Biochemist: The target is 50S ribosomal protein L29 from Planctomycetota: MSLKNGIELENTQRKLARLERRFETLRQEPCEDAHVRELTLRSLKQMINQFKEEIVRYRSAQAARGQPLTR

The starting binder is an antibody Fv: VH: QITLKESGPTLVKPTQTLTLTCTFSGFSLSTSGIGVSWIRQPPGKALEWLASISWDDNKLYNPSLKSRLTVTKDTSKNQVVLTMTNMDPVDTATYYCARARRGYFDYWGQGTLVTVSS VL: DIQMTQSPSSLSTSVGDRVTITCRASQDLAVIVAWYQQKPGKAPKLLIYDAEILQSGVASRFSGSGSGTDFTFTISSLQPEDVATYFCQQYLTSNLTFGQGTKLEIK

A model of the two together, with the target as the first chain:
């Protein structure tokens, strides 16, 4: 997965922030089934890590071309 | 060209065990992040997820049906098998297999109608 | 269990009209929602995942938006081939659940 431009970067950063917030709230919520929560948190973490990796890859590609990093 | 196809009996009697095979092509279950899932749809009703099996052999089951379901795979044959015990007329539905990514289903088989009747 | 409630249950409108279907979740899903199209007698087809991302090969008139508990699916200009039932689906939790569907017809 590759980000193509600054708009996609901003959208991915926004999604990442929402996922990270949900990860933290879900960790703290009361749960009926600890196993279901563990699986849900693991799935969220994998998605969070994937988006982080896409962002790092995009910023590394910009730096390699000598372009300034976008926010 | 990714395809999946369900095969197995179309008529089973109450209490019998249903075994369905999903045969797929155009992708491999050895690919990281890929799974195959079973979903059913009673006539005119909503979709109900049944079970999933992923590339790393992680298996997940609908908790309301877990005691009745078993999912297995044979990666070399591009097959996934669902077994559902103690069939009842309320289990009459079209059964689909689908390729899963992170829990959503990007390619579906055409489905097979399974009727449970005396 | 996360419940997904769609509105409306059915909708009849004209070719060229903007169509809006909503899906409400019983829990905060972040953006972990997909939308499917199912034509009569056919399997579902994925249109949108992660609330807003268009699946490859899907027409640009389809779009999705929303986060948290309220999600919207839009057809910007209805075409005759869009007659179908549309479903939302959450995949935040391991017990995957679908909305009950919205049947879309043309007047």
């Amino acid at each position: 997965m590759s980000l193509k431009n600054g708009i996609e970067l901003e959208n991915t950063q926004r999604k990442l922030a929402r996922l990270e917030r949900r990860f933290e709230t879900l960790r703290q919520e009361p749960c009926e089934d600890a196993h279901v929560r563990e699986l849900t948190l693991r799935s969220l973490k994998q998605m969070i890590n994937q988006f982080k990796e896409e962002i790092v890859r995009y910023r590394s590609a910009q730096a390699a071309r000598g372009q300034p990093l976008t926010r | 060209q990714i395809t999946l196809k369900e095969s197995g009996p179309t008529l089973v009697k109450p209490t019998q065990t249903l075994t369905l095979t999903c045969t797929f092509s155009g992708f491999s279950l050895s690919t990281s992040g890929i799974g195959v899932s079973w979903i059913r749809q009673p006539p005119g009703k909503a979709l109900e997820w049944l079970a999933s099996i992923s590339w790393d052999d992680n298996k997940l089951y609908n908790p309301s049906l877990k005691s009745r379901l078993t999912v297995t795979k044979d990666t070399s044959k591009n097959q996934v098998v669902l077994t559902m015990t103690n069939m009842d007329p309320v289990d009459t539905a079209t059964y689909y297999c689908a390729r899963a990514r992170r829990g959503y289903f990007d390619y579906w088989g055409q489905g097979t109608l399974v009727t449970v009747s005396s | 269990d996360i419940q997904m409630t769609q509105s409306p249950s059915s909708l009849s409108t004209s070719v060229g009209d903007r169509v809006t279907i909503t899906c409400r979740a019983s829990q905060d899903l972040a953006v972990i929602v997909a939308w499917y199209q199912q034509k009569p007698g056919k399997a579902p087809k994925l249109l949108i995942y992660d609330a807003e991302i268009l699946q490859s090969g899907v027409a640009s008139r389809f779009s999705g938006s929303g986060s948290g508990t309220d999600f919207t699916f839009t057809i910007s200009s209805l075409q005759p081939e869009d007659v179908a039932t549309y479903f939302c689906q959450q995949y935040l939790t391991s017990n995957l659940t679908f909305g009950q569907g919205t049947k879309l017809e043309i007047k």

Which part of the target are we looking at?

Structural biologist: A mostly helical surface, with basic Lys15, Arg18 and Arg22, polar Thr40 and Gln50, and nonpolar Leu19, Val36, Leu39, Leu44, Met47 and Phe51, plus Met1 in a loop. Antibody residues carry HC or LC for heavy or light chain, numbered sequentially along each. All structures and outcomes here are computed predictions, with no measured affinities behind them.

Biochemist: What does LC Ser94→Leu do, in CDR-L3?

Structural biologist: It ranks far better than the start and becomes the working design. The starting antibody cannot be placed reliably on the target, whereas this one can, with LC Leu94 grazing target Val36 and Leu39. Leucine plausibly suits those nonpolar neighbors better than serine, though such light contact hardly explains so large a gain.

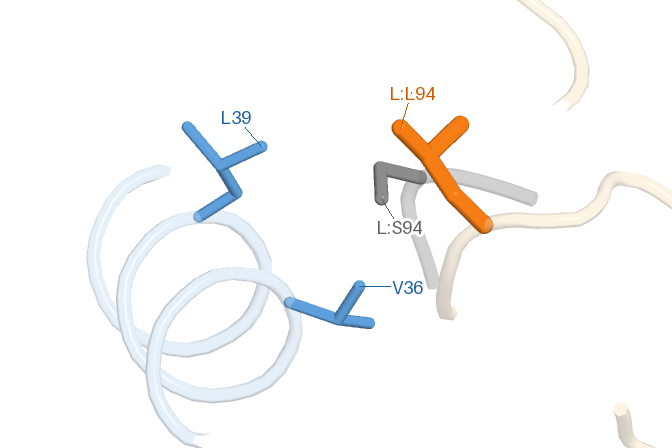
LC Ser94→Leu is shown with the old side chain in gray, the new one in orange, and target Val36 and Leu39 in blue. Throughout, dashed lines are the polar contacts of just the one model drawn; the discussion ignores those that don't recur across predictions.

Biochemist: And LC Glu52→Asn, in CDR-L2?

Structural biologist: That ranks far higher and is carried forward. The glutamate forms a salt bridge with target Arg14; the asparagine instead hydrogen-bonds to target Lys15. LC Asp50 trades its salt bridge with that lysine for a backbone hydrogen bond. LC Ala30 and LC Ile32 settle against target Leu19 and Met47, respectively, while LC Val31 leaves target Arg18. The benefit may come from this wider shift toward nonpolar packing.

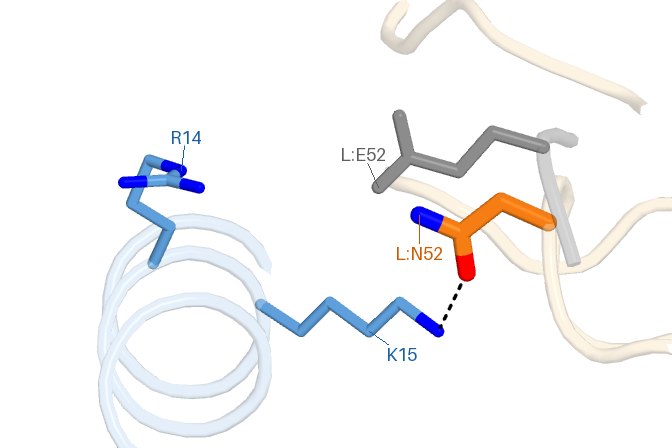
LC Glu52→Asn is shown with target Arg14 and Lys15.

Biochemist: How does LC Asp28→Glu fare, in CDR-L1?

Structural biologist: It ranks far worse, so aspartate stays. LC Asp28 lies against target Arg22 and shares a backbone hydrogen bond with it, while the glutamate variant has no dependable placement. The charge is unchanged, which suggests that the extra length is the difficulty.

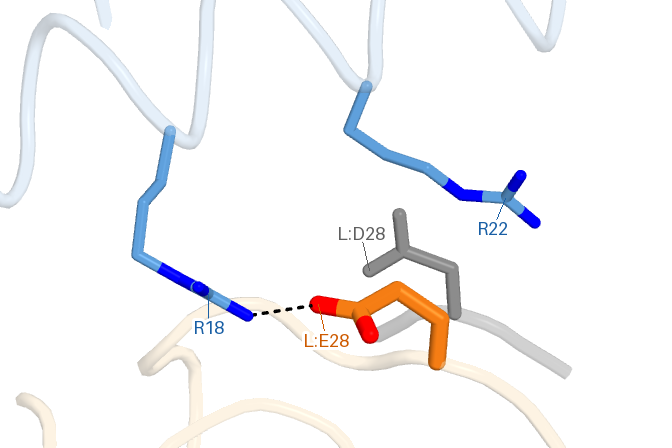
LC Asp28→Glu appears beside target Arg18 and Arg22.

Biochemist: What about LC Thr93→Ser, in CDR-L3?

Structural biologist: This mutation is computed to be strongly unfavorable and is dropped. Threonine both hydrogen-bonds to target Thr40 and rests against it. Serine keeps no consistent target contact, although LC Leu94 gains packing with target Leu39. Threonine's methyl group probably fills space and helps orient the hydroxyl.

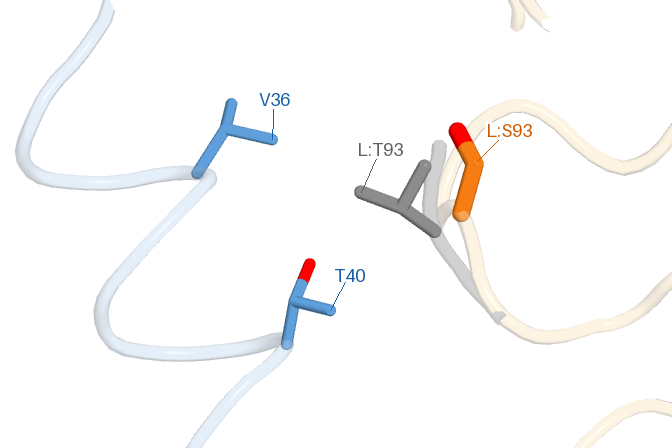
LC Thr93→Ser is drawn with target Val36 and Thr40.

Biochemist: What happens with HC Ala100→Gly, in CDR-H3?

Structural biologist: The ranking is essentially unchanged, and the working design keeps alanine. Neither residue engages the target consistently, so the methyl group seems to matter little to the interface.

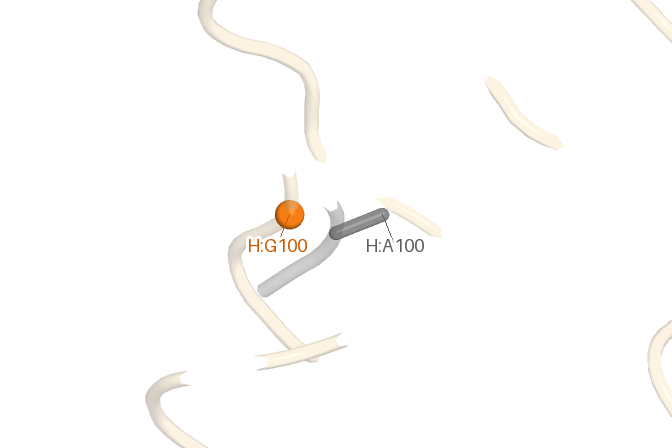
HC Ala100→Gly is shown with no target residue near enough to draw.

Biochemist: This step pairs LC Leu92→Val with LC Leu94→Phe. How does it compare?

Structural biologist: The pair ranks far lower, and both leucines stay. In the working design, LC Leu92 sits against target Thr40 and Leu44, and LC Leu94 against target Val36. The variant's position is uncertain. Valine may fall short or phenylalanine may crowd its neighbors, but the effects cannot be separated.

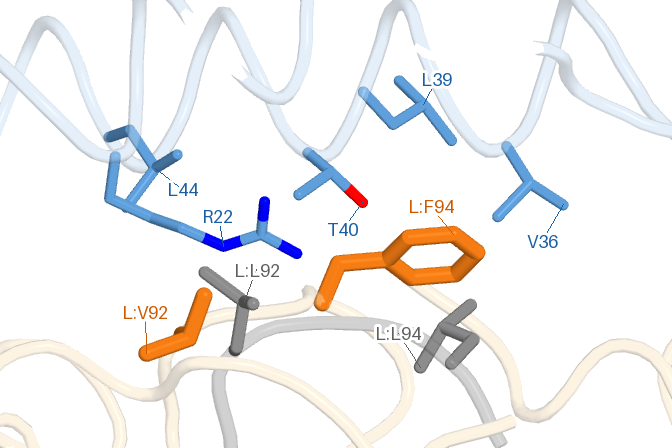
LC Leu92→Val and LC Leu94→Phe appear with target Arg22, Val36, Leu39, Thr40 and Leu44.

Biochemist: And LC Asp28→Trp?

Structural biologist: It ranks far worse and is set aside. No reliable arrangement replaces the one in which aspartate meets target Arg22. A bulky, uncharged ring is likely a poor substitute for a short acid beside the target's arginines.

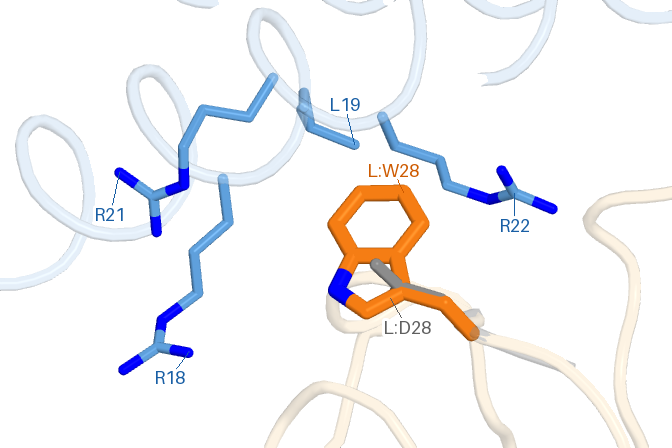
LC Asp28→Trp is overlaid on the earlier design's pose, with target Arg18, Leu19, Arg21 and Arg22.

Biochemist: What comes of LC Asn52→Tyr?

Structural biologist: Tyrosine is computed to be highly unfavorable, so asparagine remains. Its amide hydrogen-bonds to target Lys15, whereas the tyrosine variant cannot be positioned with confidence. Since glutamate also ranks far lower here, a compact, neutral polar group appears to fit best.

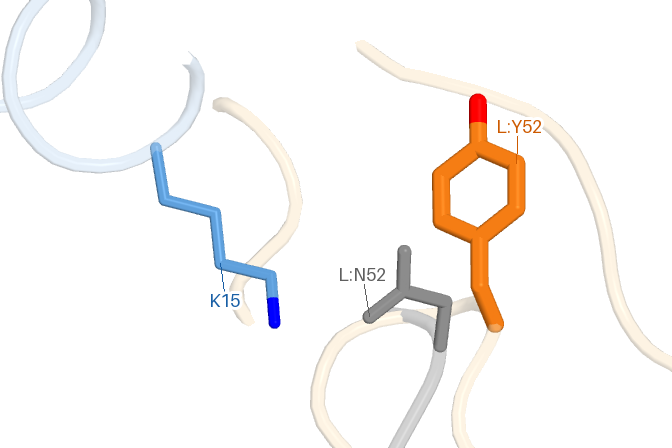
LC Asn52→Tyr is shown beside target Lys15.

Biochemist: How about LC Ile32→Leu together with LC Ile53→Asn?

Structural biologist: Together they rank better, and both enter the working design. In CDR-L1, LC Leu32 contacts target Leu19 and Met47, as isoleucine does. In CDR-L2, LC Ile53 only brushes target Lys15, but asparagine hydrogen-bonds to it. Elsewhere, LC Asp28 gains a salt bridge with target Arg18, LC Ser67 loses its hydrogen bond to that arginine, and LC Leu92 reaches target Arg22. An amide is a plausible partner for lysine, but neither mutation is tested alone, so the credit belongs to the pair.

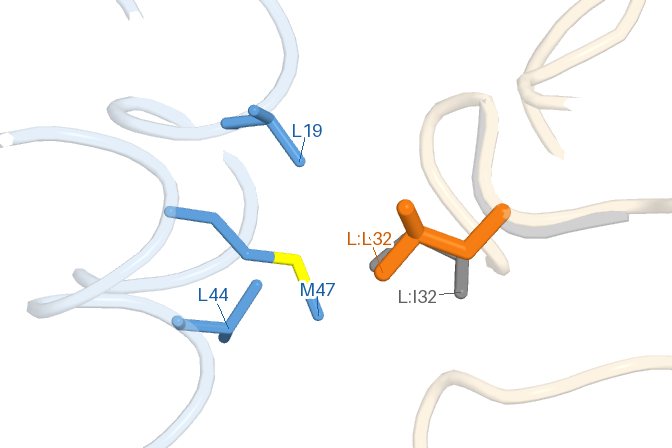
LC Ile32→Leu is drawn with target Leu19, Leu44 and Met47.

Biochemist: And HC Arg102→Asn with LC Leu94→Asn?

Structural biologist: That combination ranks far lower, and neither is kept. HC Arg102, in CDR-H3, lies against target Met47, while LC Leu94 skims target Val36, Leu39 and Thr40. With the asparagines, no trustworthy complex emerges. Both mutations put short polar groups near nonpolar surface, and either could be responsible.

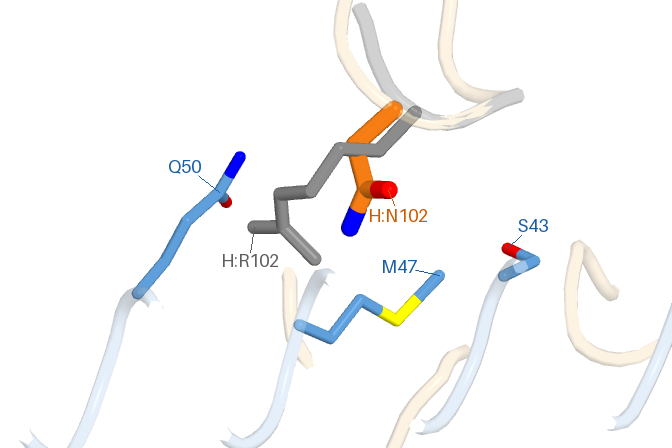
HC Arg102→Asn is overlaid on the earlier design's pose, with target Ser43, Met47 and Gln50.

Biochemist: What does LC Ala30→Tyr do, in CDR-L1?

Structural biologist: It ranks far worse, leaving alanine in place. Alanine nestles among target Arg18, Leu19 and Arg22, and the tyrosine variant finds no convincing fit. There is probably too little room for a ring.

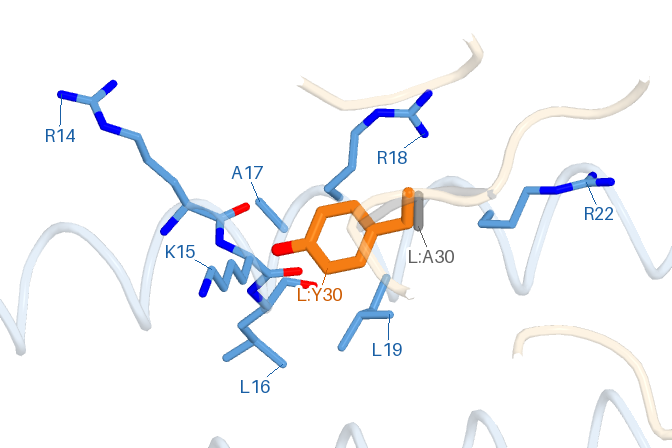
LC Ala30→Tyr is superimposed on the earlier design's pose, with target residues including Arg18, Leu19 and Arg22.

Biochemist: How does LC Asp28→Phe fare with LC Tyr49→Ser?

Structural biologist: The pair is computed to be strongly unfavorable and is discarded. Its placement is unresolved, whereas the working design has LC Asp28 engaging target Arg18 and Arg22, and framework LC Tyr49 just reaching target Met1. Losing the aspartate would fit the earlier results, but the serine may contribute too.

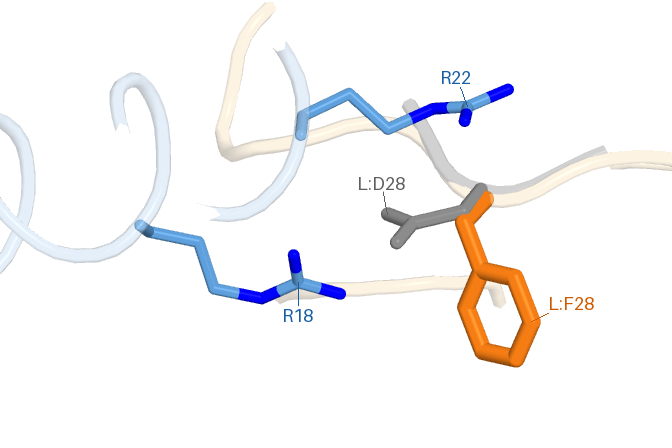
LC Asp28→Phe is overlaid on the earlier design's pose, with target Arg18 and Arg22.

Biochemist: What about LC Leu92→His?

Structural biologist: It ranks about level with the working design, which keeps leucine. Histidine gives up leucine's packing with target Thr40 and Leu44, but stays against target Arg22 and adds a hydrogen bond to it. HC Arg102 gains contact with target Gln50, and LC Asp50 packs against target Lys15. Meanwhile, LC Ala30 leaves target Arg18 and Leu19, and LC Thr93 loses its hydrogen bond to target Thr40. The gains and losses appear to cancel.

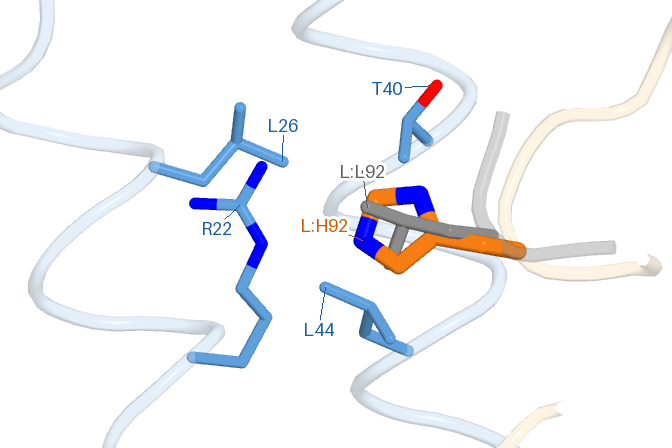
LC Leu92→His appears with target Arg22, Leu26, Thr40 and Leu44.

Biochemist: And LC Leu92→Glu?

Structural biologist: Glutamate ranks far lower and is not adopted. Leucine's contacts with target Arg22, Thr40 and Leu44 give way to an ill-defined complex. An acid could in principle pair with the arginine, but burying a charge beside target Leu44 may cost more than it returns.

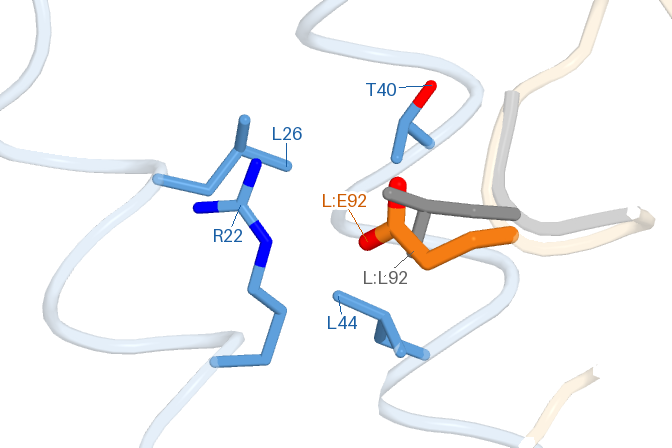
LC Leu92→Glu is superimposed on the earlier design's pose, with target Arg22, Leu26, Thr40 and Leu44.

Biochemist: What happens when LC Asp28→Trp comes with LC Leu32→Lys?

Structural biologist: This step ranks far worse, so the working design stands. The variant has no reliable orientation. It removes the acid that pairs with target Arg18 and puts a charge where leucine meets target Leu19 and Met47. Tryptophan alone is already very unfavorable in an earlier design, so lysine's share is unknown.

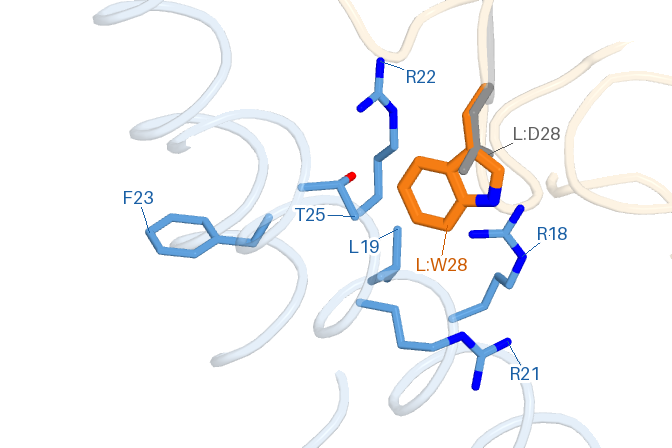
LC Asp28→Trp is overlaid on the earlier design's pose, with target residues including Arg18, Leu19 and Arg22.

Biochemist: How does LC Ala30→Ile compare?

Structural biologist: It is computed to be highly unfavorable, and alanine stays. Isoleucine touches the same target residues, Arg18, Leu19 and Arg22, but LC Asp28 and LC Leu92 both lose their hold on target Arg22. New contacts from HC Arg102 to target Gln50 and from LC Leu94 to target Leu39 evidently do not compensate. The extra bulk may displace the arginine from its other partners.

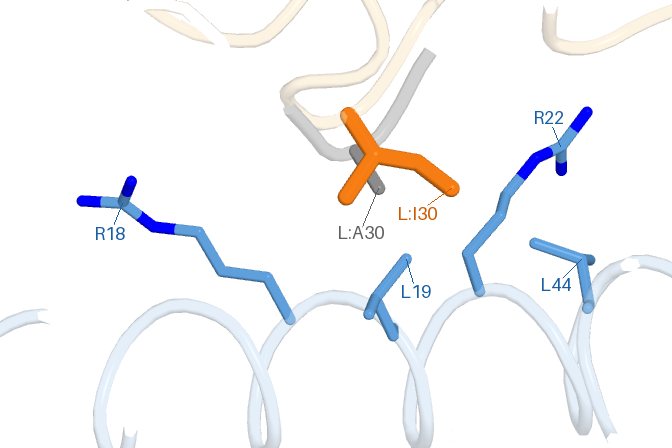
LC Ala30→Ile is drawn with target Arg18, Leu19, Arg22 and Leu44.

Biochemist: And LC Leu32→Val with LC Thr93→Pro?

Structural biologist: They rank far lower, and neither is retained. Valine keeps leucine's contact with target Met47 but no longer reaches target Leu19. Proline lacks threonine's hydroxyl and only grazes target Thr40, without the hydrogen bond. LC Val31 picks up target Leu19 and LC Leu94 packs against target Leu39, but either loss could outweigh those gains.

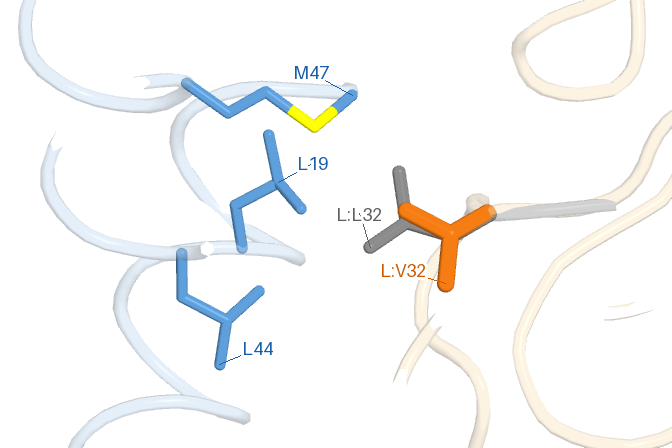
LC Leu32→Val is shown with target Leu19, Leu44 and Met47.

Biochemist: Which design ranks highest overall?

Structural biologist: The one carrying LC Ile32→Leu, LC Glu52→Asn, LC Ile53→Asn and LC Ser94→Leu: VH: QITLKESGPTLVKPTQTLTLTCTFSGFSLSTSGIGVSWIRQPPGKALEWLASISWDDNKLYNPSLKSRLTVTKDTSKNQVVLTMTNMDPVDTATYYCARARRGYFDYWGQGTLVTVSS VL: DIQMTQSPSSLSTSVGDRVTITCRASQDLAVLVAWYQQKPGKAPKLLIYDANNLQSGVASRFSGSGSGTDFTFTISSLQPEDVATYFCQQYLTLNLTFGQGTKLEIK

It ranks far better than the start, and its interface is predicted with confidence.

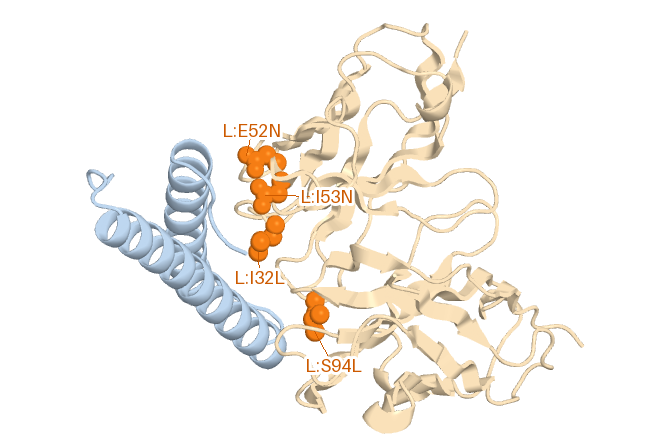
The whole final complex shows the target in pale blue, the binder in pale orange, and side chains that differ from the start as orange spheres.

Biochemist: So what does this target want from a binder?

Structural biologist: The predictions favor an interface carried mainly by the light chain. Around target Arg18 and Arg22, they favor a short acid at LC Asp28 and a very small side chain at LC Ala30. Target Lys15 is met by the neutral amides of LC Asn52 and LC Asn53, supported by LC Val31 and a backbone hydrogen bond with LC Asp50.

For packing, they favor LC Leu32 against target Leu19 and Met47, with HC Arg102 also on that methionine, though LC Leu32 and LC Asn53 are supported only as a pair. LC Leu92 spans target Arg22, Thr40 and Leu44, with histidine a comparable alternative. Target Thr40 appears to need both the hydroxyl and methyl of LC Thr93, and nonpolar LC Leu94 is preferred to serine near target Val36 and Leu39.

The predictions argue against longer or aromatic replacements for LC Asp28, added bulk at LC Ala30, glutamate or tyrosine in place of LC Asn52, an acid in place of LC Leu92, and trimming LC Thr93 to serine.